Study Guide: A Nanobody Against Replication Factor A Protein 3

The target is replication factor A protein 3 from Gigasporaceae, shown here as a sequence that may be one domain of the protein. It belongs to the complex that coats single-stranded DNA during replication and repair.

Target sequence: MSSENPRSPRINSALRAKYRGETVRLIGKVLEASSKTAKLEASDKGQVQVVLKPGLDEPLNPESYIEVIGRVNDDLSIKEYNHLAIRDPFDLEAYDLAVQLWQRYPNIF

The binder is a nanobody of 113 residues.

Starting design: QVQLVESGGGLVQPGRSLRLSCAASGYTISDSVLAWYRQAPGKQRELVASISSKGNAIYADSVKGRFTISRDNGKNTVYLQMNSLKPEDTAVYYCNVNFGQYWGQGTQVTVSS

A model of the two together, with the target as the first chain:
Amino acid sequence: MSSENPRSPRINSALRAKYRGETVRLIGKVLEASSKTAKLEASDKGQVQVVLKPGLDEPLNPESYIEVIGRVNDDLSIKEYNHLAIRDPFDLEAYDLAVQLWQRYPNIF
Amino acid sequence: QVQLVESGGGLVQPGRSLRLSCAASGYTISDSVLAWYRQAPGKQRELVASISSKGNAIYADSVKGRFTISRDNGKNTVYLQMNSLKPEDTAVYYCNVNFGQYWGQGTQVTVSS
């Protein structure tokens, strides 16, 4: 999980409302994907719609994990700027505990 | 292939100190966020401390002021210095790389008179 954007907060699905219009980082499990969109299960188990950036990217595989970097739209979907594949296994519950603590220290992680 | 090996756990009396170490092999931790989690029997796992790739640390309220997380990227190792230990610190402690990506096997810490 190398990151070049230390100012973008790491969030779960519930935190999207707090960050409308801002660039965030969100990790989730891919539930469904097309060439244009993906639905993720975030670390708090909420479903998040992602509008994928256009291009020649390979389709996202269901049941894989990704970190999405993108802007939260007004409808709480996330417009993707980039994503990174995360190796299996990944423990979303452990990640959500970290997200909850980080809200007290935004922009550090 | 990736291994995280914790050490430094044990049985100690209240008020004493322990230092946990976690050495990584097969993975270079320099760009990773590192953490220590703990789990006592019958309780939910909790995040104890986390340290960013830049060295910034945060702590659970229950350990703040008593525990210090640190990293030595040159030795590919993360540490947890645990001072003023209390019986409620009794748990298995797990080191973690990248928020759940890689886990150690755990080391038992028991604080008892």

Structures and binding verdicts alike come from computer prediction; nothing here has been measured.

In the starting model, the binder sits mainly against the target's late helix and the chain end that follows it. Binder I58, in CDR2, lies against target L101, W102, Y105 and F109, while binder F99, in CDR3, covers target R10, Y95, A98 and W102. Binder framework residues Y37, L47 and W103 add contacts along the helix. Around this largely nonpolar center are charged pairs: binder R45 with target D91, and binder D61 with target R104. Binder K64 also sits near R104, where two positive charges should repel.

1. The first mutant carries S52T in CDR2 and F99L in CDR3. Does trimming an aromatic ring while slightly enlarging a serine help?

Result: The mutant is predicted to bind better, and it becomes the current lead. Binder S52 touches target F109, whereas T52 touches target E4. L99 keeps F99's contacts with target Y95, A98 and W102 but gives up R10, and binder V33 loses F109. Leucine is smaller yet still nonpolar, which may suit this patch, though the two edits are not separated.

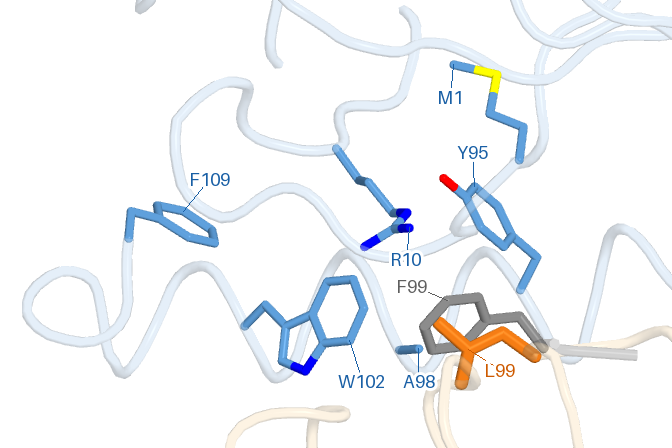
Close-up of F99L near target residues R10, Y95, A98 and W102, with the old side chain gray, the new one orange and the target's residues blue. Throughout, dashed lines are the polar contacts of just the one model drawn; only those that persist from model to model count as bonds in the text.

2. Y102V acts alone, near the end of CDR3. Can valine stand in for tyrosine?

Result: The edit is predicted to be very harmful, so the current lead stays. Binder Y102 has only a light contact with target R87, and V102 has no lasting one. Binder N56 even gains a hydrogen bond to the backbone of target I108. The contacts do not explain so large a drop; the loss of tyrosine's hydroxyl is one possible reason.

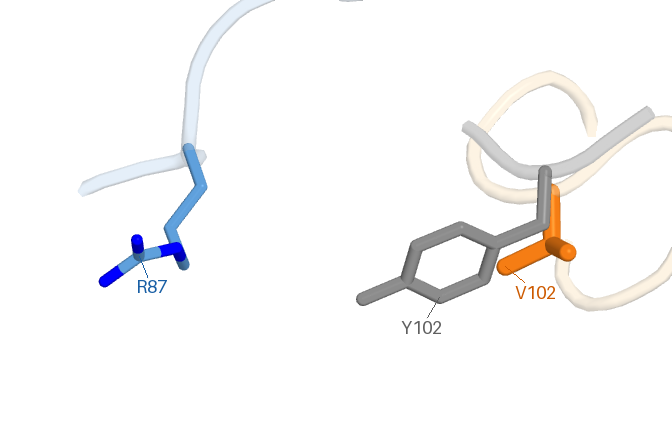
Close-up of Y102V beside target residue R87.

3. This mutant pairs T52A in CDR2 with G100H in CDR3. What happens when one side chain shrinks and a glycine gains a ring?

Result: By the model, the mutant is far less likely to bind, and the current lead is kept. In that lead, binder T52 touches target E4, and G100 pairs backbone to backbone with target D91. The prediction for the mutant settles on no trustworthy placement, so its new contacts cannot be read. Histidine's bulk may be unwelcome where glycine has no side chain, but T52A could share the blame.

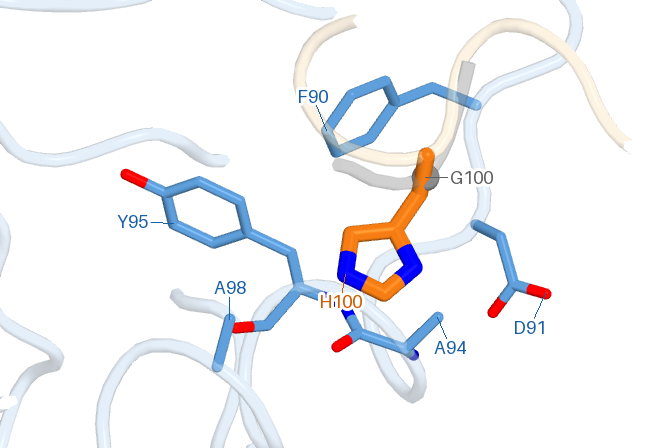
Close-up of G100H, laid onto the earlier design's pose, near target residues F90, D91, A94, Y95 and A98.

4. Three edits arrive together: V33Y in CDR1, with N98G and G100F in CDR3. Do two added aromatic rings pay off?

Result: The modelled interaction gets much weaker, and the current lead remains. This is surprising, because contacts increase. Y33 reaches target E4, W102 and F109 and hydrogen-bonds to W102, while F100 covers target F90, A94, Y95, A98 and W102. G98 swaps a slight touch on target F90 for one on S3. Against these gains, the backbone pairing of binder G100 with target D91 disappears, and binder I58 and L99 each lose a contact. That lost pairing may matter, but the three edits cannot be told apart.

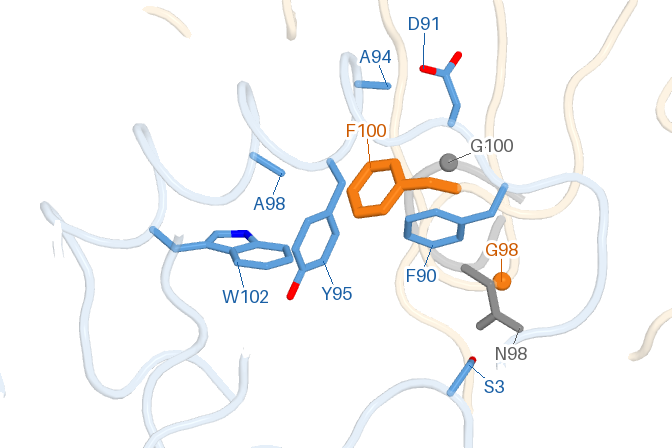
Close-up of G100F and N98G near target residues S3, F90, D91, A94, Y95, A98 and W102.

5. Both edits fall in CDR3: L99Y and Y102W. Does more aromatic surface help here?

Result: The mutant is expected to be a far weaker binder, so the current lead holds. Y99 meets the same target residues as L99 did: Y95, A98 and W102. W102 of the binder trades a faint contact with target R87 for an equally faint one with P89. These contacts do not account for the result, and neither edit can be singled out.

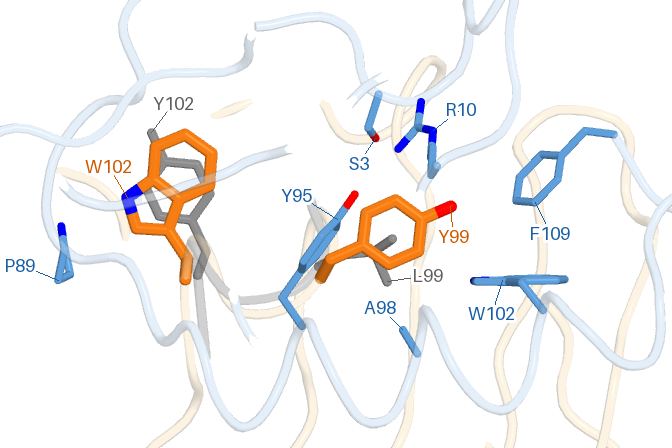
Close-up of L99Y and Y102W near target residues R10, P89, Y95, A98 and W102.

6. I58L changes only the shape of a nonpolar side chain in CDR2. Is the interface sensitive to that?

Result: The edit is predicted to be harmless, with no clear gain, and the current lead stays. L58 keeps I58's contacts with target L101, W102 and Y105 and adds I108; binder V33 also regains F109. Leucine and isoleucine match in size and nonpolar character, which probably explains the tie.

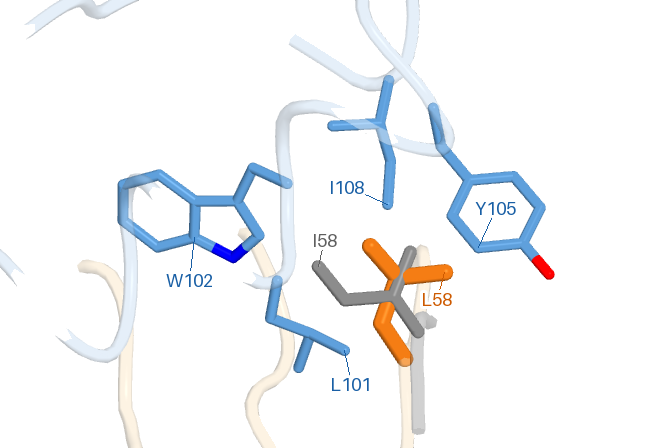
Close-up of I58L near target residues L101, W102, Y105 and I108.

7. Three CDR2 edits come together: T52S, which restores the starting serine, N56F and A57T. Is this a useful combination?

Result: The combination is predicted to be helpful, and this mutant becomes the current lead. S52 returns from target E4 to F109. F56 stays on target I108, as N56 did, while T57 loses a marginal contact there. Binder V33 and S50 now both touch F109. A larger nonpolar side chain beside I108 is a plausible benefit, but the credit belongs to the set.

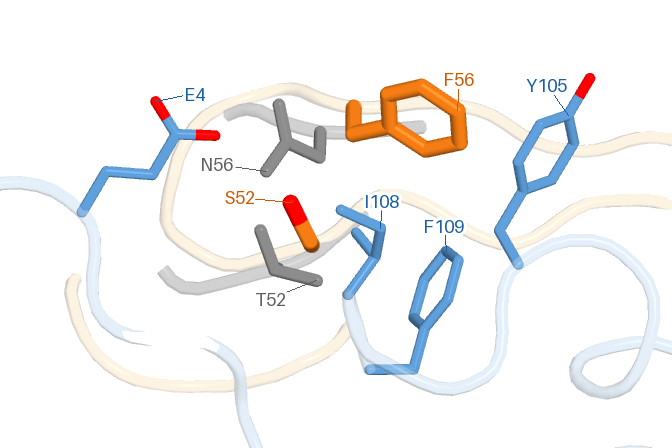
Close-up of N56F and T52S near target residues E4, Y105, I108 and F109.

8. CDR2 changes again, with S50L, I51Q and F56M. Can it take a larger residue at 50 and a flexible one at 56?

Result: The mutant is predicted to bind far worse, leaving the current lead in place. In that lead, binder S50 hydrogen-bonds to target W102 and touches F109, I51 grazes F109, and F56 covers I108. No reliable pose emerges for the mutant. Leucine's side chain cannot form the hydrogen bond that serine makes, which may contribute, though three edits are in play.

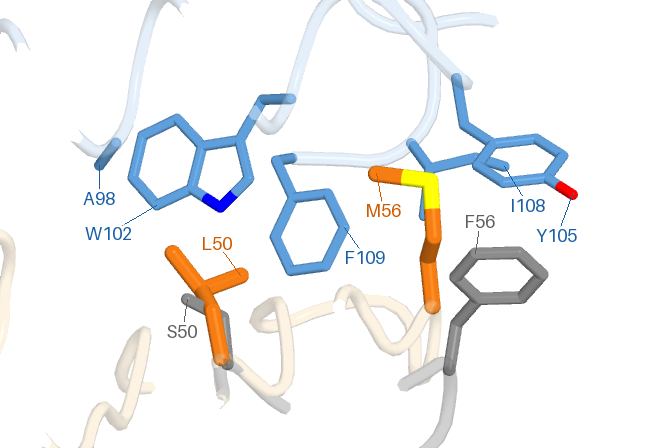
Close-up of F56M and S50L, laid onto the earlier design's pose, near target residues A98, W102, Y105, I108 and F109.

9. S52I and F56Q swap character within CDR2: one position turns nonpolar, the other polar. Does the exchange balance?

Result: It does not, by the model: the interaction becomes much weaker, and the current lead stands. I52 touches target I108 as well as F109, and Q56 still reaches I108. However, binder S50 and I58 both lose F109, even as the strain between binder K64 and target R104 eases. Polar glutamine may suit I108 less well than phenylalanine, but the edits are not isolated.

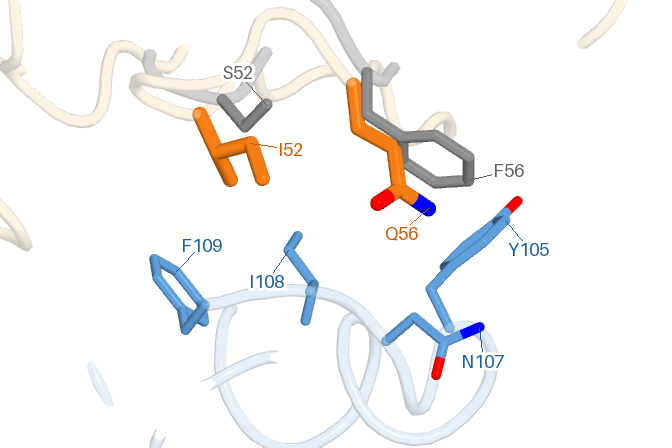
Close-up of S52I and F56Q near target residues Y105, I108 and F109.

10. This mutant combines S53N and Y59K in CDR2 with L99I in CDR3. Are these substitutions tolerated?

Result: Together they are predicted to be about neutral, so the current lead is retained. N53 only brushes target R7, as S53 did. K59 preserves the hydrogen bond to target R104, which the binder's backbone makes. I99 keeps target Y95 and W102 but loses R10 and F90. Isoleucine's nonpolar character, like leucine's, may help position 99 tolerate the change.

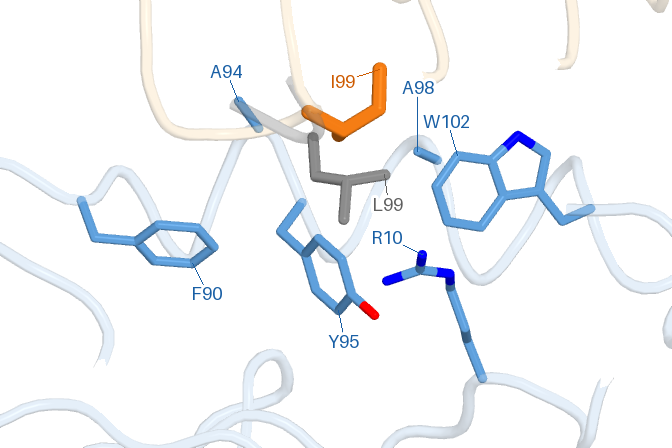
Close-up of L99I near target residues R10, F90, Y95 and W102.

11. G100R stands alone in CDR3, close to the acidic target residue D91. Does a positive charge help?

Result: The edit is predicted to be strongly harmful, and the current lead is unchanged. G100 lies lightly against target F90 and D91, and the mutant yields no dependable pose. Charge alone would suggest attraction to D91, so arginine's size is the likelier problem.

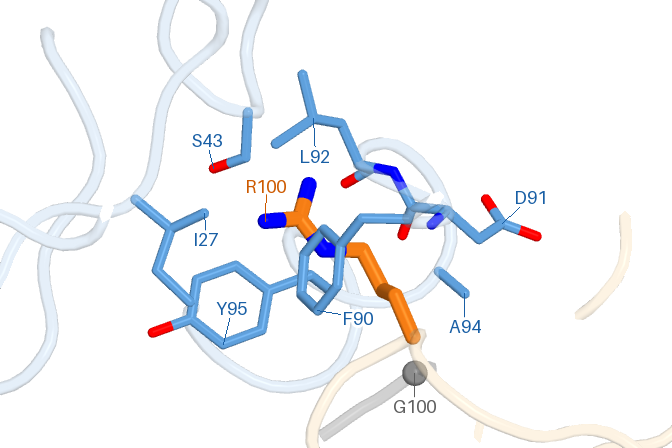
Close-up of G100R, laid onto the earlier design's pose, near target residues F90, D91, A94 and Y95.

12. S50G and I58V both trim side chains in CDR2. Is there room to spare?

Result: Apparently not: the mutant is expected to be a much weaker binder, and the current lead stays. Binder S50 bonds to target W102 and touches F109, while I58 spans target L101, W102, R104, Y105 and F109. The mutant's placement is too uncertain to read. Glycine has no side chain to keep the bond, and valine offers less nonpolar surface; either could matter.

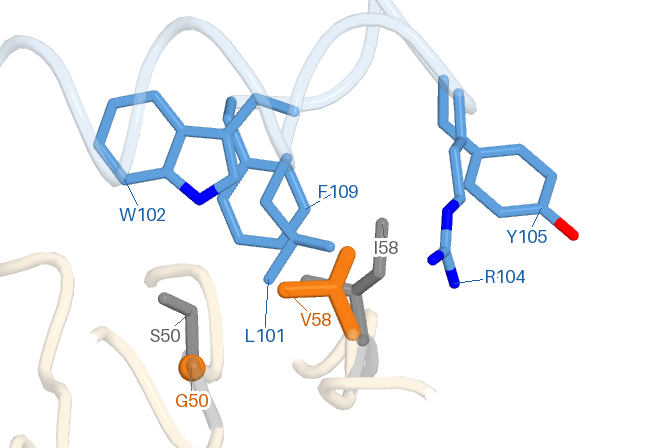
Close-up of I58V and S50G, laid onto the earlier design's pose, near target residues L101, W102, R104, Y105 and F109.

13. S53D, a single edit in CDR2, places a negative charge near target R7. What follows?

Result: The mutant is predicted to bind better and becomes the current lead. S53 merely brushes R7, whereas D53 forms a salt bridge with it. Opposite charges offer a simple explanation, and no other edit clouds it.

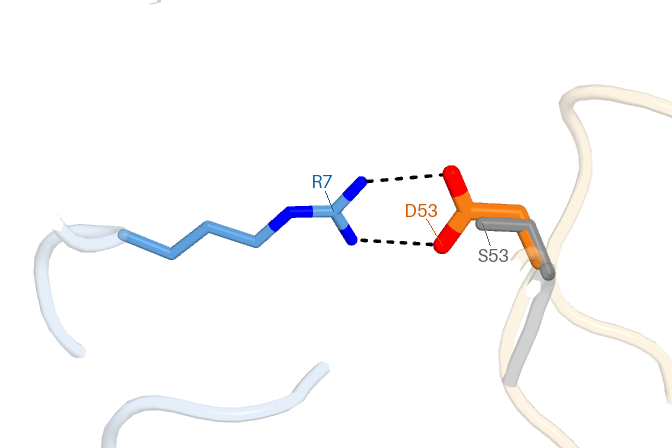
Close-up of S53D beside target residue R7.

14. F56N and L99F return two positions to their starting residues. Does the present background accept them?

Result: The modelled interaction weakens greatly, so the current lead is kept. N56 still meets target I108, and F99 meets the same target residues as L99: R10, F90, Y95 and W102. One new liability is binder K54 sitting near R7, positive beside positive. That may add repulsion, but it hardly seems enough to explain the whole drop.

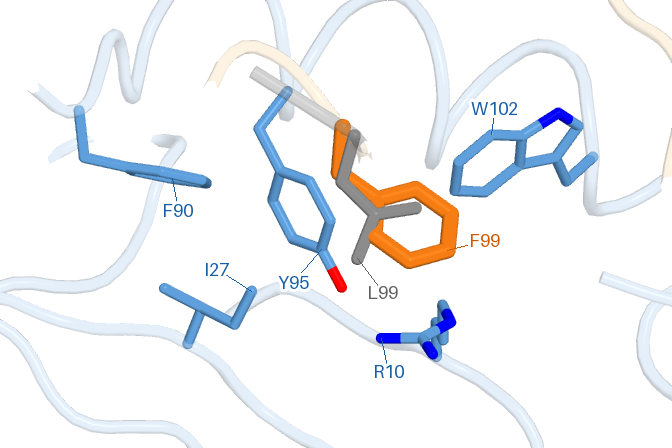
Close-up of L99F near target residues R10, I27, F90, Y95 and W102.

15. I58Y and L99Y put tyrosines in CDR2 and CDR3. Do they improve the fit?

Result: The pair is predicted to be very harmful, and the current lead holds. Y99 gains hydrogen bonds with the backbones of target Y95 and I108, but loses contact with R10, F90 and W102. Y58 gains I108 and loses R104 and F109. Elsewhere, binder V33, R45 and L47 each give up a nonpolar contact. The bulkier tyrosines may disturb the surrounding fit, though the edits are not separated.

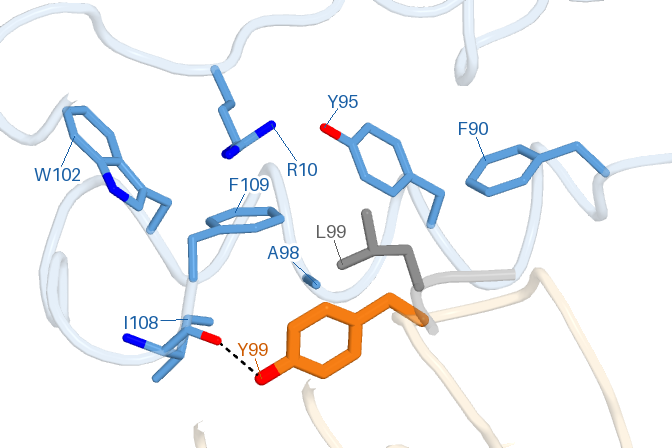
Close-up of L99Y near target residues Y95, A98, W102, I108 and F109.

16. L99Q tests position 99 alone, replacing a nonpolar side chain with a polar one of similar length. Is that enough to matter?

Result: By the model, the mutant is far less likely to bind, and the current lead stays. L99 touches target R10, F90, Y95 and W102; with Q99, no pose can be trusted. A polar side chain is probably a poor match for this largely nonpolar, aromatic group.

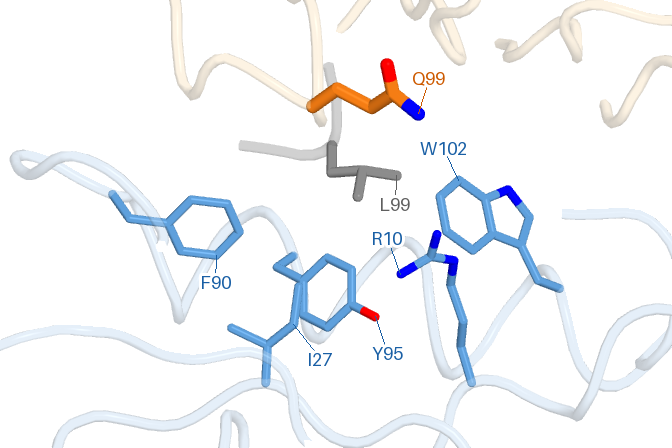
Close-up of L99Q, laid onto the earlier design's pose, near target residues R10, F90, Y95 and W102.

The overall best is the S53D mutant. It differs from the starting design by F99L, S53D, N56F and A57T, and is predicted to bind far better.

Final design: QVQLVESGGGLVQPGRSLRLSCAASGYTISDSVLAWYRQAPGKQRELVASISDKGFTIYADSVKGRFTISRDNGKNTVYLQMNSLKPEDTAVYYCNVNLGQYWGQGTQVTVSS

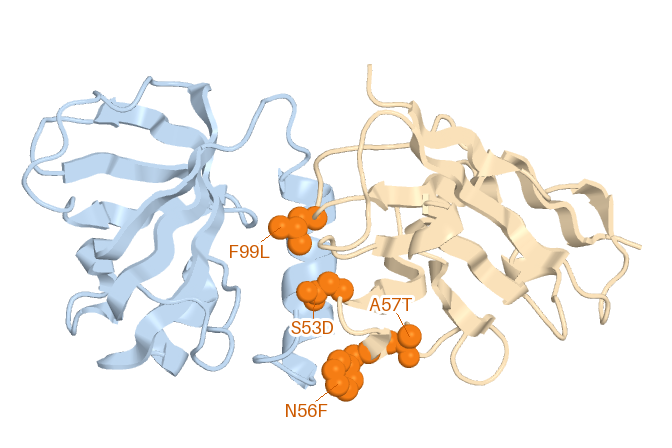
The whole final complex, with the target pale blue, the binder pale orange, and the side chains that differ from the start shown as orange spheres.

What does this target want from a binder? The predictions favor a nonpolar center with well-placed charges around it. At binder position 99, leucine does best, and isoleucine is tolerated in company. Glutamine fails alone, and tyrosine and phenylalanine appear only in losing combinations against later leads. At 58, isoleucine and leucine are equivalent; valine and tyrosine fall in failed pairs. Phenylalanine at 56 belongs to an improved set, and every later replacement there accompanies a large loss, though never alone.

Small polar residues suit other CDR2 positions. Serine at 50 bonds to target W102, and both replacements tried, leucine and glycine, sit in failed mutants. Serine or threonine at 52 appears in improved designs, while alanine and isoleucine do not. Aspartate at 53 has the clearest support, through its salt bridge with target R7. In the framework, binder R45 and D61 supply salt bridges to target D91 and E93, and to R104, and are worth keeping.

In CDR3, the predictions favor leaving G100 and Y102 alone. Arginine at 100 and valine at 102 each fail singly, and the other changes there fail in company. Avoid bulk at 100, polar glutamine at 99, and the assumption that more contacts mean stronger binding: some mutants gain contacts and are still predicted to bind far worse.